# Reading a minibinder interface, swap by swap

The starting design is a 63-residue minibinder that lays its first helix against a helical surface of its target, a DUF6879 domain-containing protein. All structures and binding effects here are computed, so experiments might tell a different story.

Target: MKNPVLEGLSTARTSVVHLEMRDSYLPGDPEFVAWQRGKRLDPNAERSTWWRPFLDVVQEVTSRGVVMQRARIVSEPVTEYIRYEHHVSFPNIAAGELIRWLPRRLAADIPLPGTDFWMFDEESVLFTYFSGTGEVVDREWCRDHDVVAMAAVAFREVWRRATPHEDYKLT

Starting design: SDLDDPAYLHLLRLMLESAVGKEKEPEVLSIEPIDNAQDLFFHIAYKIKSDPAVRYVDIKLYI

Folding the sequences together gives this model.
Amino acid sequence: MKNPVLEGLSTARTSVVHLEMRDSYLPGDPEFVAWQRGKRLDPNAERSTWWRPFLDVVQEVTSRGVVMQRARIVSEPVTEYIRYEHHVSFPNIAAGELIRWLPRRLAADIPLPGTDFWMFDEESVLFTYFSGTGEVVDREWCRDHDVVAMAAVAFREVWRRATPHEDYKLT
Amino acid sequence: SDLDDPAYLHLLRLMLESAVGKEKEPEVLSIEPIDNAQDLFFHIAYKIKSDPAVRYVDIKLYI
């Protein structure tokens, strides 16, 4: 069985977008736990110290001209998990992702899908379903034209309002 | 089959090369996604050019 995110990345021709709207995801993640204990990545260290296999995929996708955008809607003051995610975003940017941040209070009047999603070439949406404690419990493809159009409108408006990662100040 | 999809296999090979070293010229033999409670691991059977023995690696996706 193929991983659906990797499958979508393998066939994307023009665009990949990812909308993330939770204030916490993987509380038991060893990398987050290490960060809570004081571990920090150093952007000025050799790339091998912070590079991950997935980033080679990102680099391949963006090198063939696909625009990859990630938007994070967050509640302010931000959670410790979001402080961590902000800290570890620079490798994805170095691999070619465009990353922006939007305070939830500035998204209050945007009609949004009820959960996080990926969208590929504005042709397919991959919804990610979470448990109440932030664990991924399922993913679901949707190619319904009306659903894709709604997701595209929602993502475009979020992106327009959002602040580029380099300019977003944690509060 | 996952191995019959060249575009998908290409991305898996990039991840495998990153994990085990591109210079070893690893070849994917089989792929099994292992779903745990938090994220997906790929359990990959592979071989390297210099040695026919089957090897295994787990790659966490971290998307």

Along that helix, binder Y8, L11 and M15 surround target L6, while binder H10, L14 and S18 meet the target's P53 to E60 stretch. The binder's strands contribute F42 and I59, and its tail reaches target F54 and W118. Each step is compared with the parent sequence, the best design so far, and swaps always name binder residues.

## Step 1: Y8Q

In the presence of Y8Q, predicted binding is greatly diminished. Glutamine keeps the hydrogen bond to the backbone of target N3 and still meets L6 and E7, but loses K2. The pose shifts, and binder D5 loses its salt bridge to target K2. The hydrogen bond alone seems insufficient without tyrosine's ring.

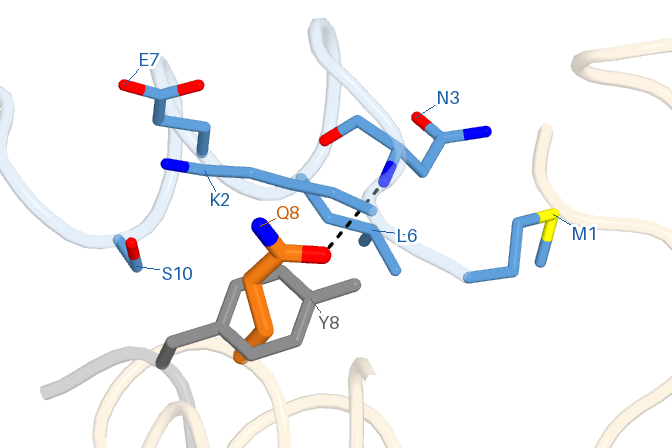
Y8Q near target K2, N3 and L6, with the old side chain gray, the new one orange and target residues blue. Dashes in these pictures mark polar contacts in a single prediction; the text counts only contacts that most of the models share.

## Step 2: Y8F/L11H

Predicted affinity for the Y8F/L11H variant drops sharply, and no reliable pose emerges. Phenylalanine lacks tyrosine's hydroxyl, while histidine puts a polar ring where leucine nestled among target L6, L9 and V57. Either could hurt, and this step cannot separate them.

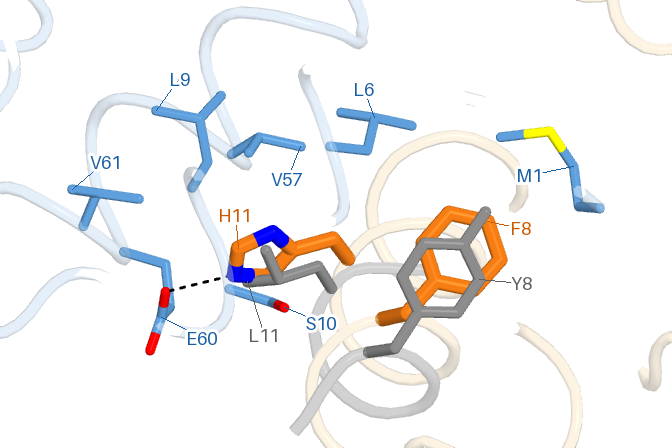
Y8F/L11H beside target L6, L9, S10, V57 and E60.

## Step 3: A37D/Y62Q

The expectation is that A37D/Y62Q leaves binding about the same. Position 37 gives up only faint contact with target E135 and V136. Glutamine at 62 loses target E31 but keeps the packing and backbone hydrogen bond with R52, suggesting that this tyrosine ring adds little.

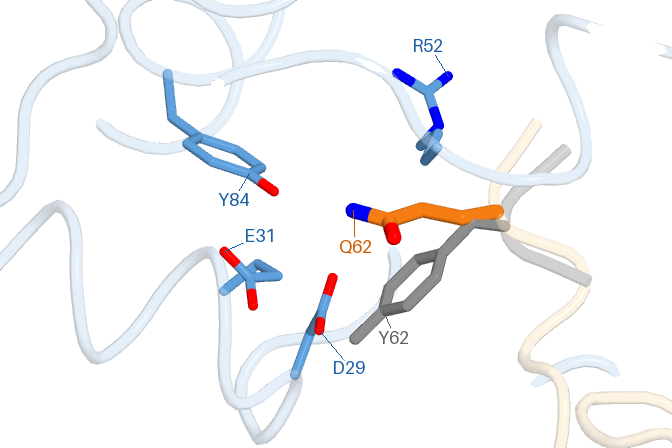
Y62Q with target D29, E31, R52 and Y84.

## Step 4: Y62P

With Y62P, modelled binding is enhanced, and the swap joins the parent sequence. Position 62 leaves target E31 and R52 for F54 and W118, and its backbone hydrogen bonds to target R139. Binder I63 gives up those aromatics and its bond to target R70, while binder M15 gains target F54. Proline's rigid, nonpolar ring probably suits this aromatic patch.

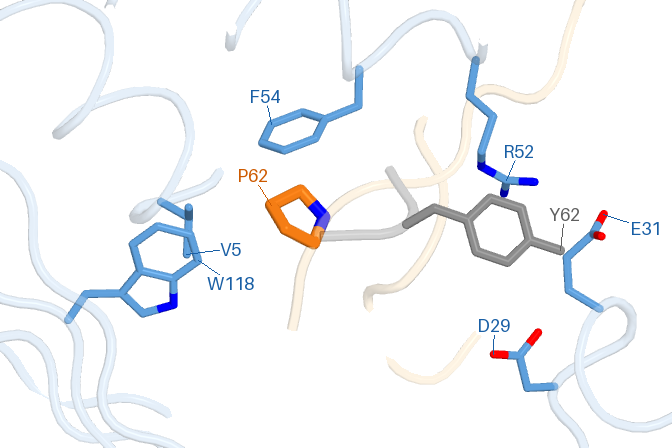
Y62P among target E31, R52, F54 and W118.

## Step 5: K60N

Predicted affinity for K60N stays about the same. Lysine's salt bridge to target D29 disappears, and asparagine only grazes target F54. The bridge may be worth little, or a new backbone hydrogen bond from binder D39 to target N3 may compensate. The parent sequence keeps K60.

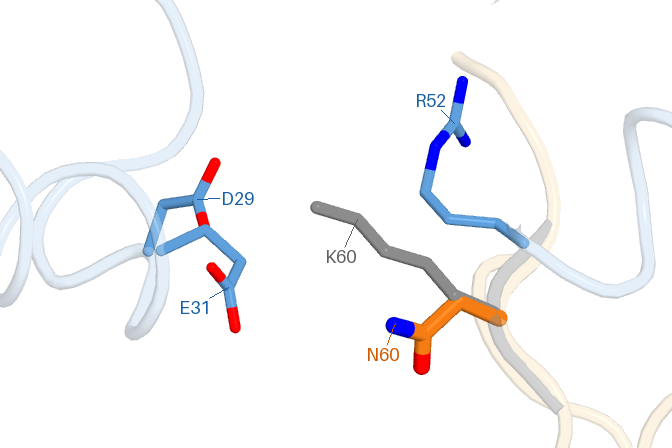
K60N near target D29, E31 and R52.

## Step 6: L14Y/I59V

L14Y/I59V is expected to weaken binding severely, and the binder can no longer be placed with confidence. In the parent sequence, L14 rests against target E60 and I59 against target P53. Tyrosine might crowd the helix or valine might leave a gap, but neither swap is tested alone.

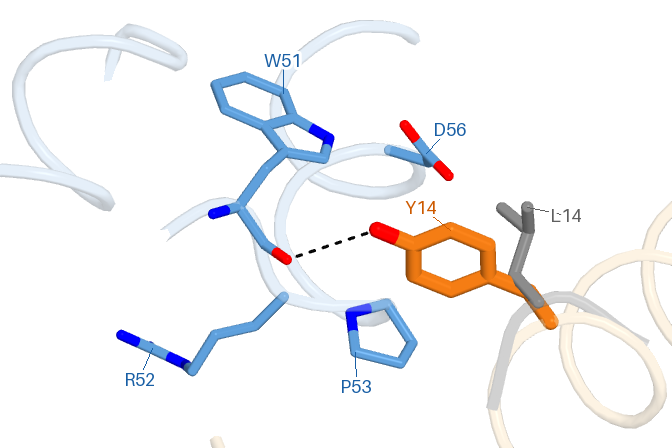
L14Y with the old binder laid onto the new pose, near target W51, R52, P53 and D56.

## Step 7: L12V/L40S

In the presence of L12V/L40S, computed binding improves, and both swaps carry forward. Valine loosens the contact with target L6, and serine only brushes target L26 and R139. Elsewhere, binder P33, A37 and I63 gain target M1, E135 and V136, respectively. Smaller side chains may let the binder settle differently, though neither swap can claim the credit alone.

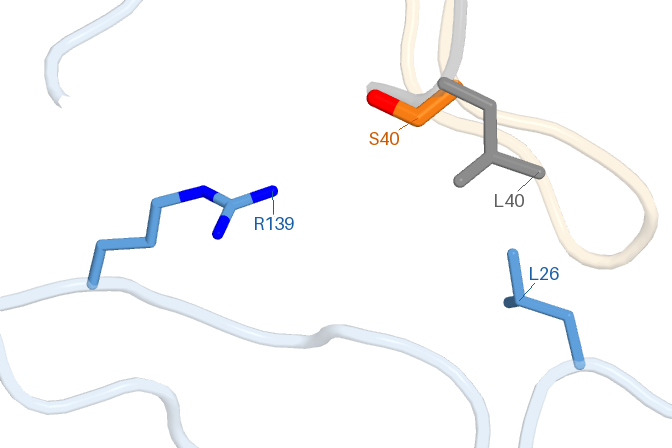
L40S beside target L26 and R139.

## Step 8: S18E

Predicted affinity for S18E falls steeply, leaving no trustworthy pose. Serine sits against target P53 and hydrogen bonds to D56. Glutamate is longer and shares that aspartate's negative charge, so crowding and repulsion are both plausible causes.

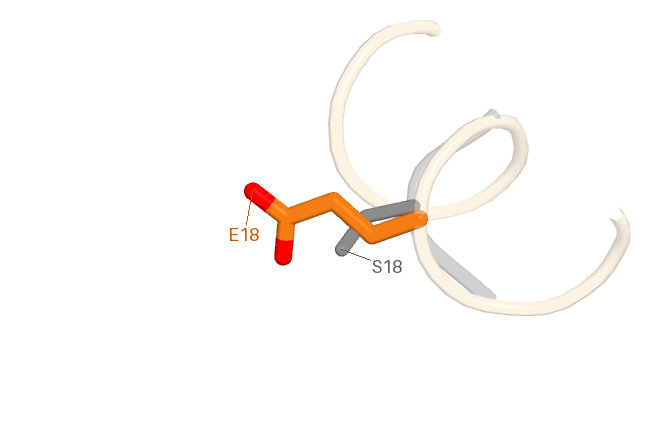
S18E with the old binder laid onto the new pose and no target residue close enough to draw.

## Step 9: I63V

The prediction is that I63V leaves binding essentially unchanged. Valine retains target L26 and V136 but loses Y25 and F130, and its backbone hydrogen bond moves from target R139 to T128. The tail's tip seems adaptable, and the parent sequence keeps isoleucine.

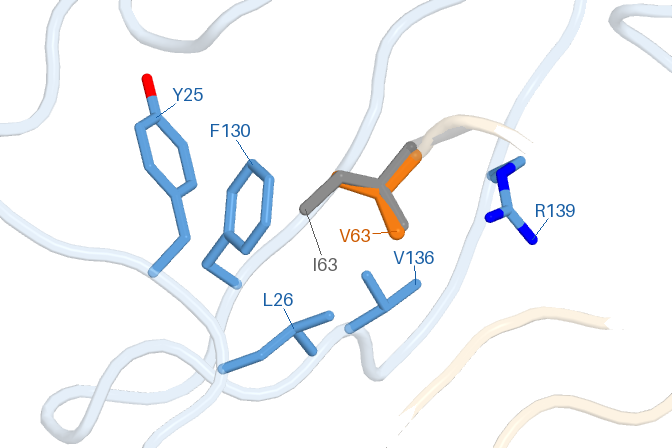
I63V among target Y25, L26, F130, V136 and R139.

## Step 10: Y8W

With Y8W, modelled binding is much weaker. Tryptophan still covers target K2, L6 and E7, but the hydrogen bond to the N3 backbone is gone. Together with Y8Q, this suggests that the site needs both a ring and a well-placed hydrogen bond donor, as tyrosine provides.

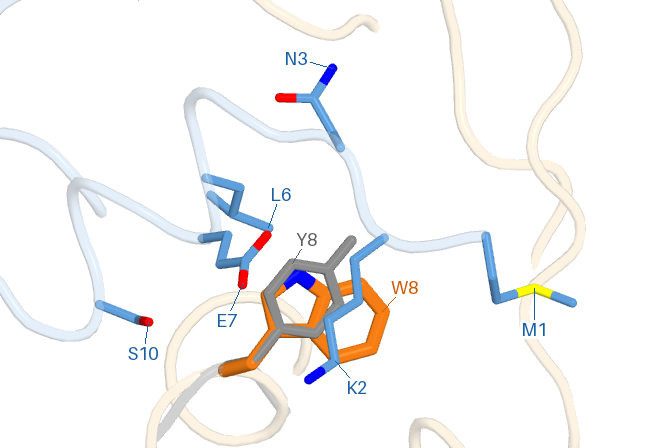
Y8W against target K2, N3, L6 and E7.

## Step 11: D39G

Predicted affinity for D39G goes up, and the swap enters the parent sequence. Aspartate sat close to the equally negative target D29, so glycine probably relieves repulsion while hardly touching target L26. Backbone freedom may help too: binder Q38 gains target P30 as binder A37 leaves target E135.

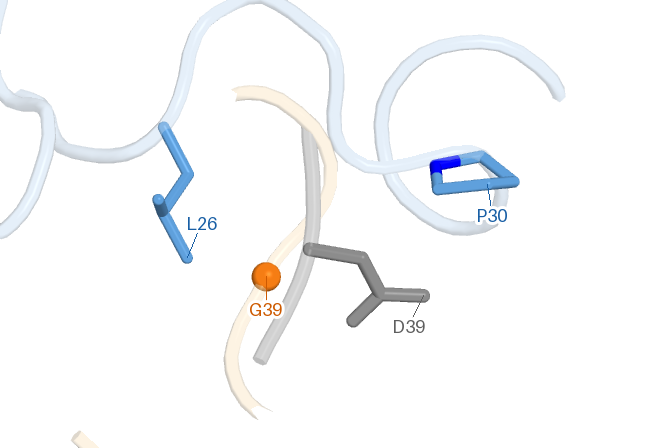
D39G near target L26 and P30.

## Step 12: D2Q

D2Q is expected to make little difference to binding and is not kept. Glutamine stays against target K2 but loses the packing and hydrogen bond with M1, which binder P33 also leaves. Holding the target's first residue seems optional.

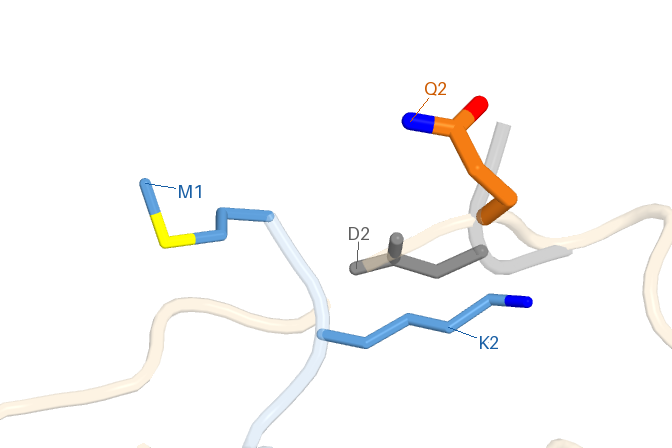
D2Q beside target M1 and K2.

## Step 13: A37S

In the presence of A37S, predicted binding appears unaffected. Alanine and serine both merely skim target L26, G28, D29 and E135, so the added hydroxyl apparently finds no useful partner. Alanine stays.

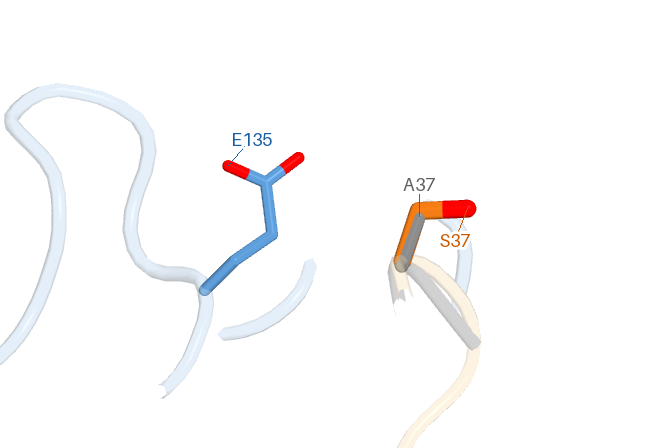
A37S next to target E135.

## Step 14: P52D

Computed affinity for P52D holds roughly level, and proline stays. Neither residue makes lasting contact with the target. Binder D2 lets go of target M1, again at no evident cost.

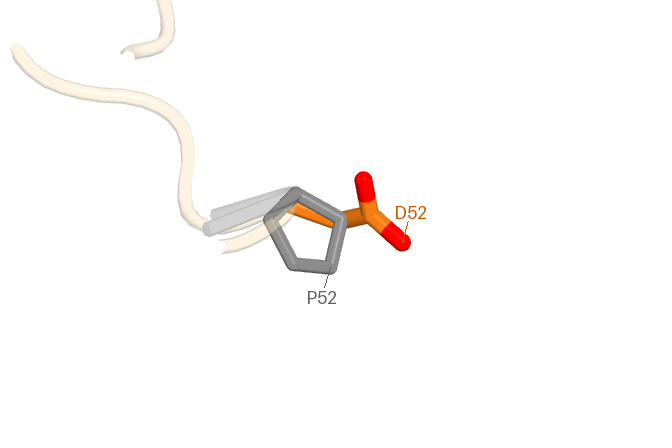
P52D, with no target residue near enough to draw.

## Step 15: A19I/P33Q

The prediction for A19I/P33Q is about the same binding as before. Isoleucine makes fuller contact with target P53, while position 33 trades target M1 for packing and a hydrogen bond with N3. Binder A7 loses target S10. The new contacts bring no clear net benefit, and neither swap is kept.

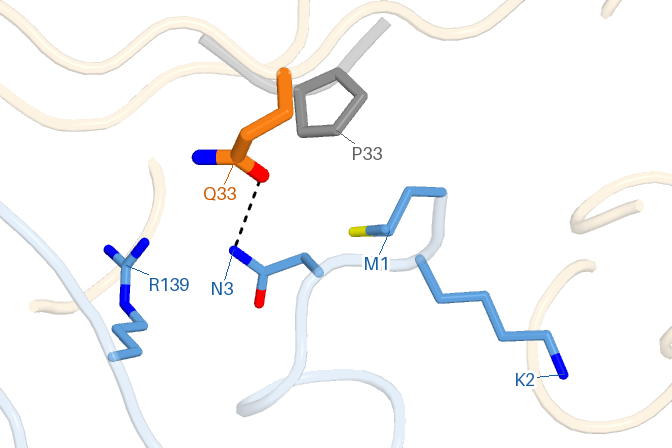
P33Q near target M1, K2, N3 and R139.

## Step 16: V12A

With V12A, modelled binding hardly changes, so valine stays. Position 12 loses its faint contact with target L6, and binder D2 releases target M1 and K2. Meanwhile, binder L61 gains target L6 and binder P33 gains target N3. Direct contact from position 12 seems dispensable.

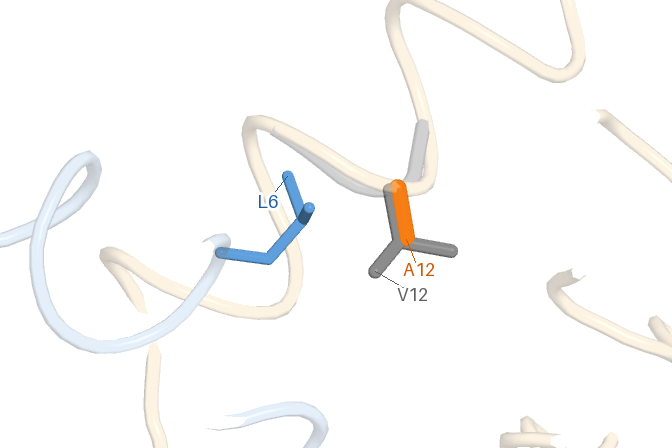
V12A beside target L6.

## What this target wants

The best design carries L12V/D39G/L40S/Y62P. It is predicted to bind far better than the start, with a confidently modelled interface.

Final design: SDLDDPAYLHLVRLMLESAVGKEKEPEVLSIEPIDNAQGSFFHIAYKIKSDPAVRYVDIKLPI

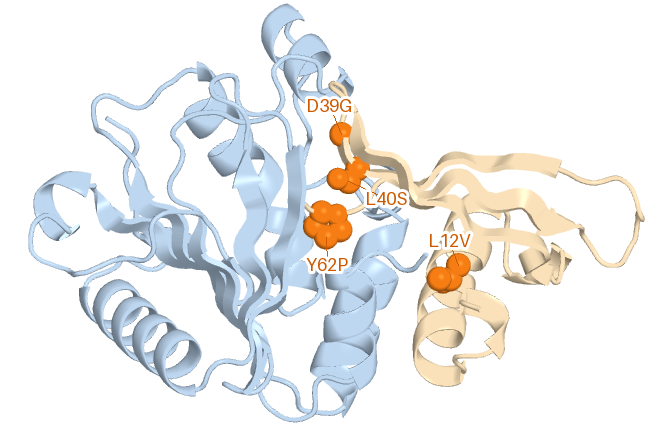
The final complex, with the target pale blue, the binder pale orange and side chains that differ from the start as orange spheres.

The predictions favor a helix with tyrosine at 8, covering target K2 and L6 while bonding to the N3 backbone, and a small polar residue at 18 beside target D56. Nonpolar binder L11, M15 and F42 enclose target L6, with binder L14 and I59 meeting target E60 and P53. The case for positions 11, 14 and 59 rests on paired swaps, and that for 15 and 42 on contacts alone.

Beyond that core, the predictions favor proline at 62 against target F54 and W118, glycine at 39 near the acidic target loop, and the smaller pair of valine and serine at 12 and 40. Binder positions 2, 37, 52, 60 and 63 tolerate the swaps tried. They argue against placing negative charge beside target D29 or D56, and against giving up either the ring or the hydrogen bond at binder position 8.